Design review of a nanobody against protein p60

The nanobody covered a patch of Actinomycetota protein p60 made of two helical stretches and the neighboring loops, offering a mix of hydrophobic side chains, polar groups and exposed backbone. All structures and binding effects described here were computed, not measured.

Target sequence, possibly one domain of the protein: MSRSSTRHAVSTKSSSNRSYSSSKPAAGGVLGIAASLSGIYYVYGGSTPAGFDCSGFTSYVFRQVGISLPRTAAGQQAAATRVSSPQPGDLVFFGYPAYHVGIYAGNGMMYDSPTTGKTTGLHKIWSSNVTYGRP

Starting nanobody: EVQLVESGGGLVQAGGSLRLFCAASGFTVSNHIMAWLRQAPGKRREWVALIFKNGITDYADSVKDRFTISRDNAKNTVSLQMNSLKPEDTAIYFCARYGSVHGPLWGQGTQVTVSS

Folding the sequences together gives this model.
């Protein structure tokens, strides 16, 4: 899809300038922010640009658009509205309760902070055991 | 060649101010997230401040309201104004460019020493 704005999806957490579907000038939108934060090493418990764990990364990115997420992947899963047809900018959760989380980027891809020794960036969704949520 | 060079560090008394500069070459600072980090002796490097491509800024809690990150696109520099300095701000300060999958580009750092 060119832009999710041609879909009738609307952010469920915030209706202000934080709409996922409208932020290509919100190039400061969650996907633009996530892409700009590529190459940062995974740090267990990390929630700053010095290093992120999985849910620290998603929390930091969404805070930049005014959306506060729970600190843990499981907490983010519990707080998000479950969706069956994800749009770019939705959260992708691995397992139940979730042990990992990323930001869905379309076409089976996500932005995430994967694990020790790896960096943030655009990565494949490597498991079929995933659910999607809209914060 | 792509590089970052920090300057402006020095010795200052507690309560004083310093302004750090980061000169970038080989790329345009406004096309990237630019950041300041610091490392005190025996401690891990910590994030201090960040400026997004659109000019929005973010700060570590420990420096909020005392430090200001800014960028001068005409000079292709990033700066860190540091006010109300405390001894715990003593560190080597590094400028960083984010956004490459190969990791951040770092400068060599500039020493800031705050005496009590």
């Amino acid at each position: 899809m060119s832009r999710s704005s041609t879909r009738h999806a609307v952010s469920t957490k915030s209706s202000s300038n934080r709409s996922y579907s409208s932020s290509k000038p919100a190039a400061g939108g969650v996907l633009g922010i996530a892409a700009s934060l590529s190459g940062i090493y995974y740090v267990y418990g990390g929630s700053t640009p010095a290093g992120f764990d999985c849910s620290g990364f998603t929390s930091y990115v969404f805070r930049q658009v005014g959306i506060s997420l729970p600190r843990t992947a499981a907490g983010q899963q519990a707080a998000a509205t479950r969706v069956s047809s994800p749009q770019p900018g939705d959260l992708v959760f691995f397992g139940y309760p979730a042990y990992h989380v990323g930001i869905y980027a379309g076409n089976g891809m996500m932005y995430d902070s994967p694990t020790t020794g790896k960096t943030t960036g655009l990565h494949k969704i490597w498991s079929s055991n995933v659910t999607y949520g809209r914060p | 060649e792509v590089q970052l060079v920090e300057s402006g560090g020095g010795l200052v008394q507690a309560g004083g101010s310093l302004r750090l500069f980061c000169a970038a070459s080989g790329f345009t600072v406004s096309n990237h997230i630019m950041a300041w980090l610091r490392q005190a002796p025996g401690k891990r490097r910590e994030w201090v401040a960040l400026i997004f491509k659109n000019g929005i800024t973010d700060y570590a809690d420990s420096v909020k309201d005392r430090f200001t990150i800014s960028r001068d696109n005409a000079k292709n520099t990033v700066s860190l104004q540091m006010n109300s300095l405390k001894p715990e701000d003593t560190a080597i300060y590094f400028c960083a460019r984010y956004g490459s999958v190969h990791g951040p580009l770092w400068g060599q750092g500039t020493q800031v020493t705050v005496s009590s």

Numbering is sequential along each chain rather than by an antibody scheme.

At the start, the binder's framework residues Leu37 and Trp47, with Leu50 of CDR2, covered the target's Thr48–Pro49–Ala50 loop. Binder Asp58 hydrogen-bonded to target Tyr60 and Gln64 and formed a salt bridge with Arg63. CDR1 lay against the helix carrying target Ser36, and CDR3 met the loop just after it. Each variant was made from, and compared with, the best design up to that point, called the template.

Variant 1. The modeled edit was K53G in CDR2, and it appeared to impair binding. Lys53 had only grazed target Ser36, and glycine made no lasting contact. So small a lost contact hardly explained the result; glycine may also have loosened the loop.

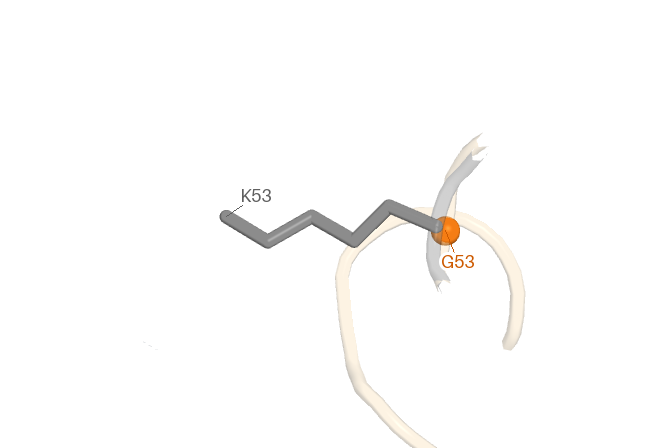
K53G with the old binder overlaid on the new pose and no target residue near enough to draw; close-ups show old side chains in gray, new ones in orange and target residues in blue. Dashes in these pictures mark polar contacts in a single prediction; the text counts only contacts that most of the models share.

Variant 2. F52I in CDR2 was predicted to be highly detrimental to binding. Phe52 had rested against target Ile33 and Gln64, whereas the isoleucine variant could not be placed reliably on the target. Hydrophobicity alone was evidently insufficient, and the ring's reach and flat face probably mattered.

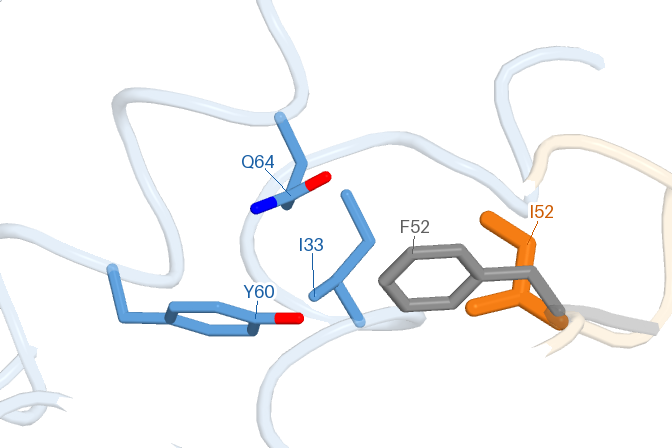
F52I overlaid on the earlier design's pose, with target Ile33, Tyr60 and Gln64.

Variant 3. Computation placed S100D, in CDR3, level with the template. Serine and aspartate both merely brushed target Ser38 and Gly39, so the added charge apparently met neither a partner nor an obstacle. Ser100 stayed.

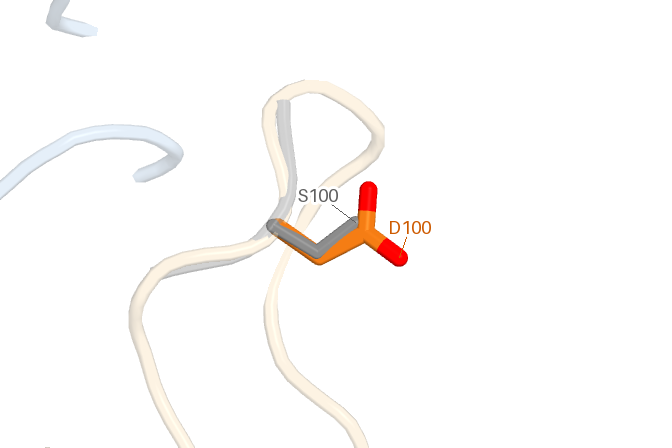
S100D with the old binder overlaid on the new pose and no target residue near enough to draw.

Variant 4. With G103T in CDR3, predicted affinity was far lower than the template's. Gly103 had made only glancing contact with target Gly39, yet threonine left no credible bound arrangement. The loop may have needed glycine's backbone freedom, or lacked room for a branched side chain.

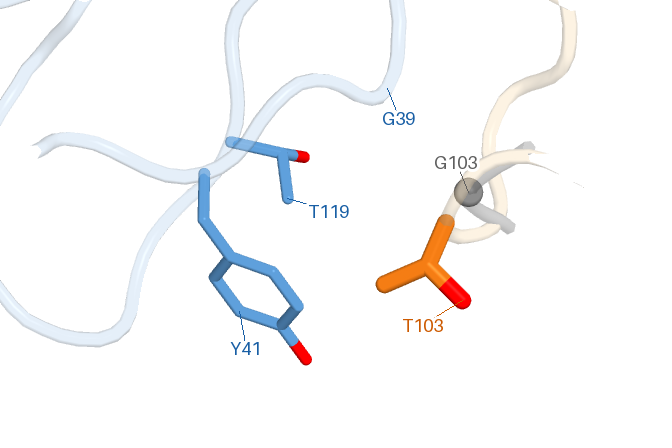
G103T with target Gly39, Tyr41 and Thr119.

Variant 5. With I33A in CDR1, the modeled binder held the target much more firmly. Binder Ile33 had leaned on target Ser36 and Leu37. Alanine kept only the Ser36 contact, while binder Phe52 now reached target Leu37. Trimming the side chain probably let the aromatic ring settle against the helix. This variant became the template.

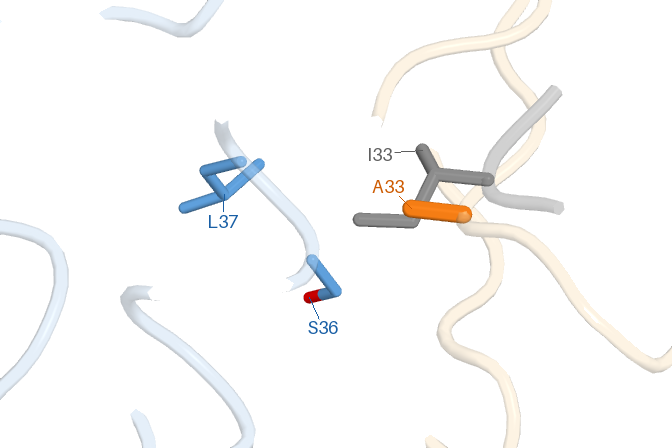
I33A with target Ser36 and Leu37.

Variant 6. S100T in CDR3 was modeled and appeared to leave binding unaffected. Threonine skimmed target Ser38 and Gly39 just as serine had, and its extra methyl group added no contact. The edit was not kept.

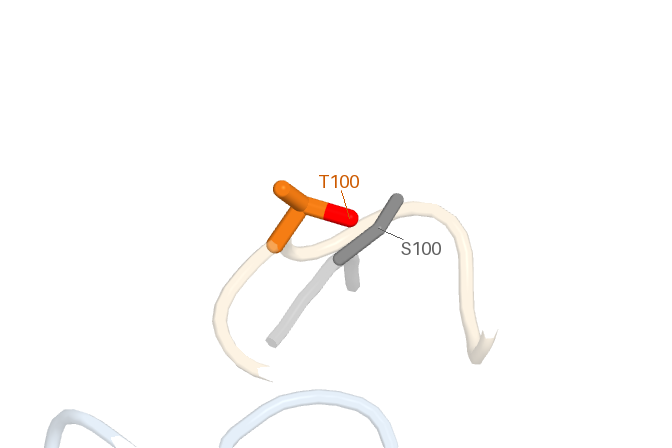
S100T, with no target residue near enough to draw.

Variant 7. P104A in CDR3 was predicted to benefit binding. Pro104 had scarcely met target Gly39, but Ala104 formed a backbone-to-backbone hydrogen bond with it. Binder Ser100 gained the same kind of bond to Gly39, and binder Tyr98 picked up target Leu37. Proline restricts the backbone and lacks an amide hydrogen, so replacing it plausibly let CDR3 pair with the target loop. This variant, carrying both alanines, became the template.

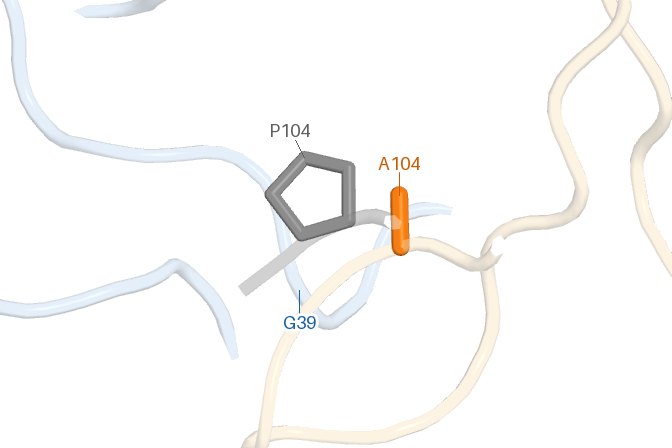
P104A with target Gly39.

Variant 8. Computation put G99E, in CDR3, far below the template. Glutamate retained the glycine's backbone hydrogen bond to target Ser38 and added contacts with Ala35 and Ser36, while binder Phe52 also gained target Ser36. However, the binder shifted on the target, suggesting that the new side chain fitted only by displacing a better arrangement.

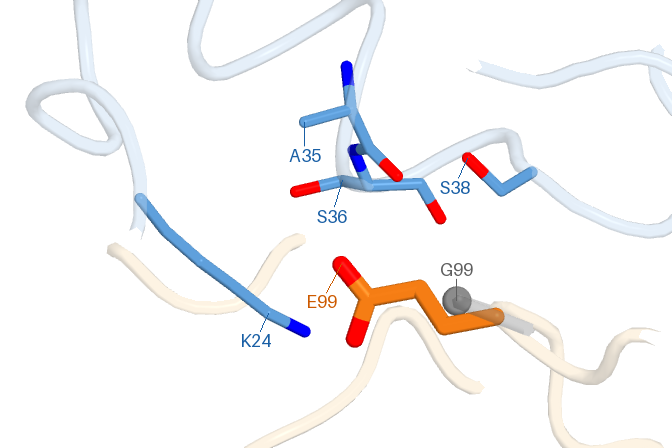
G99E with target Lys24, Ala35, Ser36 and Ser38.

Variant 9. The expected affinity of the CDR3 variant V101A was about the same as the template's. Val101 had lain against target Gly121 and made a backbone hydrogen bond to Thr119. Alanine only brushed Thr119, and binder Ser100 lost its bond to target Gly39. These contacts seemed dispensable, although Val101 stayed.

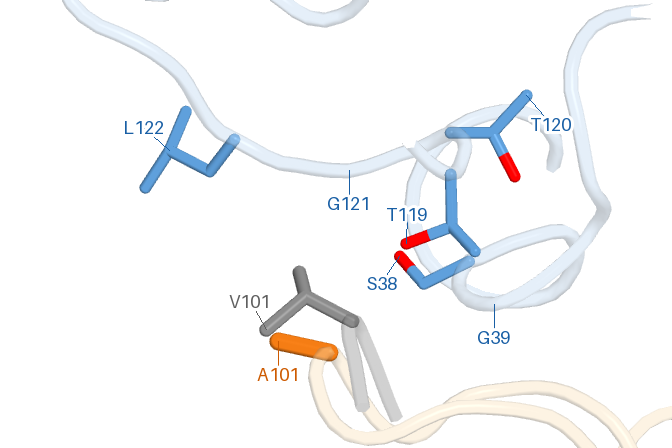
V101A with target Ser38, Gly39 and Thr119 through Leu122.

Variant 10. With N54S in CDR2, the binder was predicted to hold the target about as firmly. Asn54 had grazed target His8 and Gly28, while serine had no steady partner. Binder Leu50 traded target Pro49 for Leu37, apparently an even exchange of hydrophobic contacts. The template was unchanged.

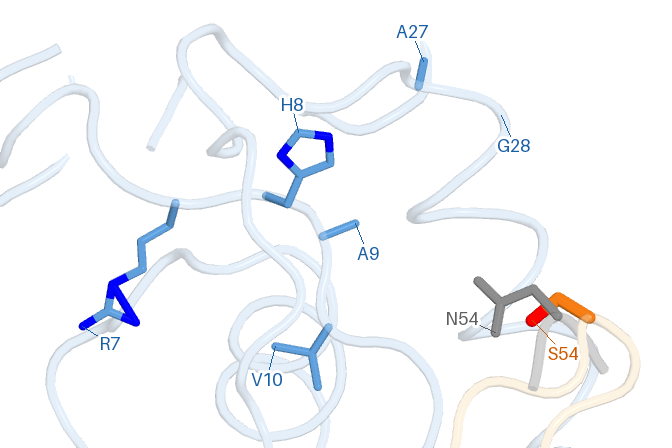
N54S with target Arg7 through Val10, Ala27 and Gly28.

Variant 11. Y98Q in CDR3 was modeled and appeared to impair binding severely. Tyr98 had nestled among target Leu37, Ile40 and Pro49 and hydrogen-bonded to the Pro49 backbone. With glutamine, no dependable complex emerged. Glutamine can form hydrogen bonds, but presumably could not replace an aromatic ring in this hydrophobic cluster.

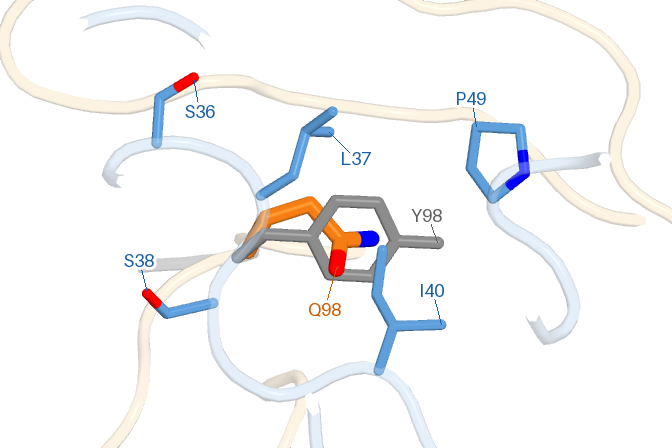
Y98Q overlaid on the earlier design's pose, with target Ser36, Leu37, Ser38, Ile40 and Pro49.

Variant 12. N54T in CDR2 looked inconsequential for predicted binding. Like serine, threonine gave up the asparagine's faint contacts with target His8 and Gly28, consistent with a peripheral position. Asn54 was retained.

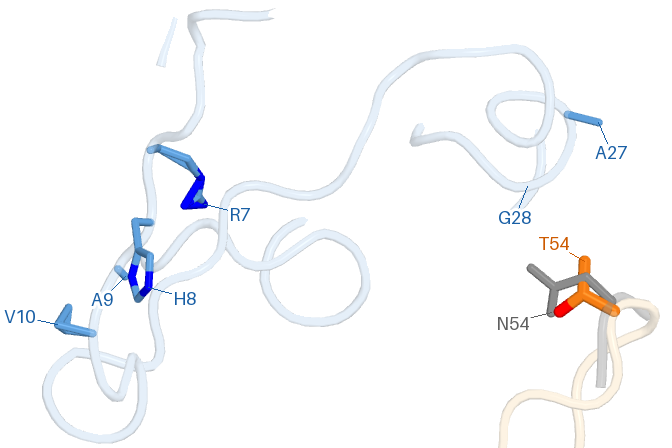
N54T with target Arg7 through Val10, Ala27 and Gly28.

Variant 13. Computation placed the CDR1 reversion A33I far below the template. Ala33 had sat against target Ser36, and restoring isoleucine left the binding position uncertain. This supported the crowding inferred in variant 5. The starting design had accommodated isoleucine, so the bulk may have been still less tolerable alongside Ala104.

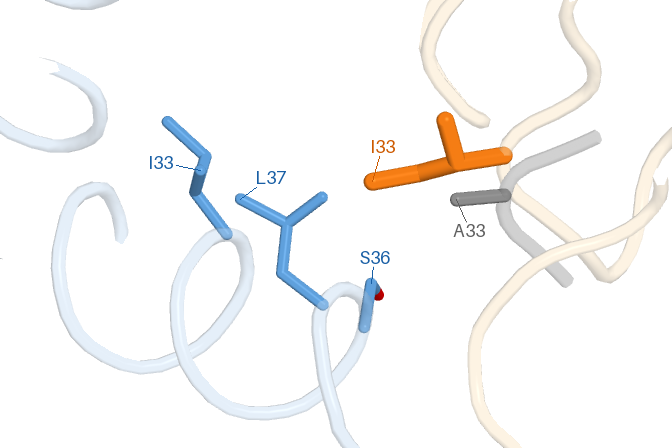
A33I with target Ile33, Ser36 and Leu37.

Variant 14. With I56S in CDR2, predicted affinity was essentially the template's. Neither isoleucine nor serine kept in contact with the target, which probably explained the tolerance. Binder Leu50 moved from target Pro49 to Tyr60 without evident effect. The edit was not carried forward.

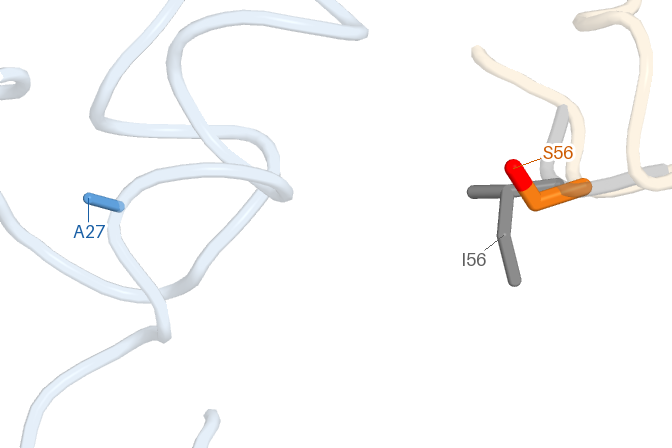
I56S with target Ala27.

Variant 15. With A104V in CDR3, the modeled binder held the target about as firmly as the template did. Valine kept the backbone bond to target Gly39 and added contact with Ile40. The binder shifted, though, and its Ser100 and Val101 lost their hydrogen bonds to target Gly39 and Thr119, respectively. Gains and losses may have canceled, and Ala104 stayed.

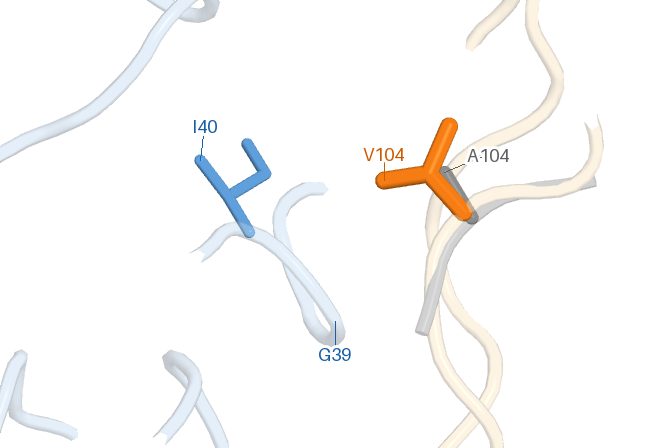
A104V with target Gly39 and Ile40.

Variant 16. The modeled edit was G99T in CDR3, and it appeared to weaken binding greatly. Gly99 had paired with the backbone of target Ser38, but threonine yielded no trustworthy placement. Together with the glutamate result, this suggested that the close backbone approach left little room for a side chain.

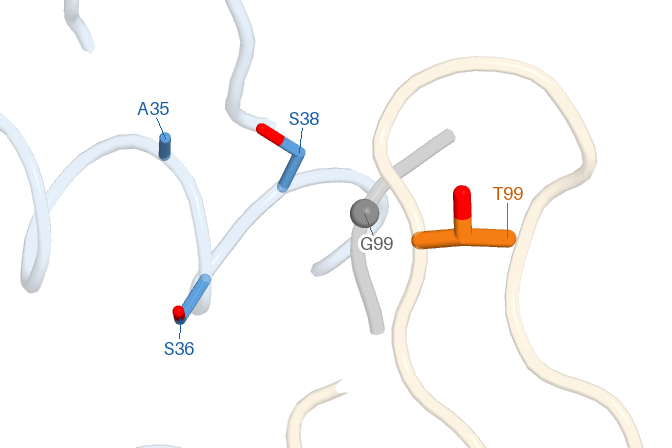
G99T with target Ala35, Ser36 and Ser38.

The best design overall was variant 7, combining I33A and P104A. It was predicted to bind far better than the starting nanobody, with a confidently modeled interface.

Final nanobody: EVQLVESGGGLVQAGGSLRLFCAASGFTVSNHAMAWLRQAPGKRREWVALIFKNGITDYADSVKDRFTISRDNAKNTVSLQMNSLKPEDTAIYFCARYGSVHGALWGQGTQVTVSS

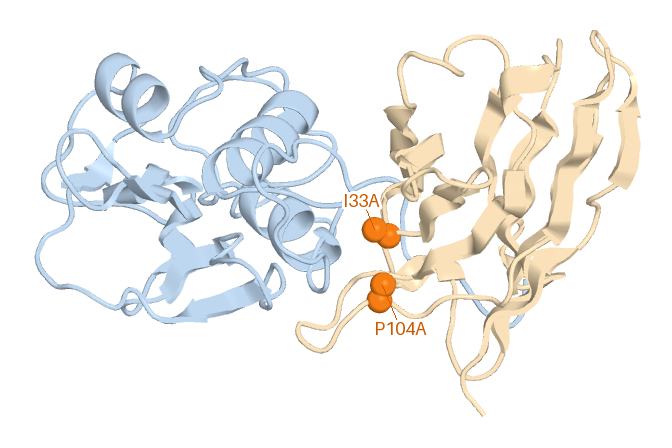
The final complex, with the target in pale blue, the binder in pale orange and the side chains changed by I33A and P104A as orange spheres.

The predictions favored a binder with two aromatic anchors: Phe52 against target Ile33, Leu37 and Gln64, and Tyr98 against target Leu37, Ile40 and Pro49. Beside them, they favored a small side chain at binder position 33, facing target Ser36. Along the target's Ser38–Gly39 loop they favored backbone pairing, with glycine at binder positions 99 and 103 and alanine or valine rather than proline at 104.

Lys53 was preferred to glycine, while binder positions 54, 56, 100 and 101 tolerated the substitutions tried. Binder Leu37, Trp47 and Leu50 over the target's Pro49 loop, and Asp58 bonded to target Tyr60 and Gln64, completed the final interface but were never edited, so their importance remained untested. The predictions argued most strongly against removing either aromatic ring, restoring bulk at binder position 33, or adding side chains at the two CDR3 glycines.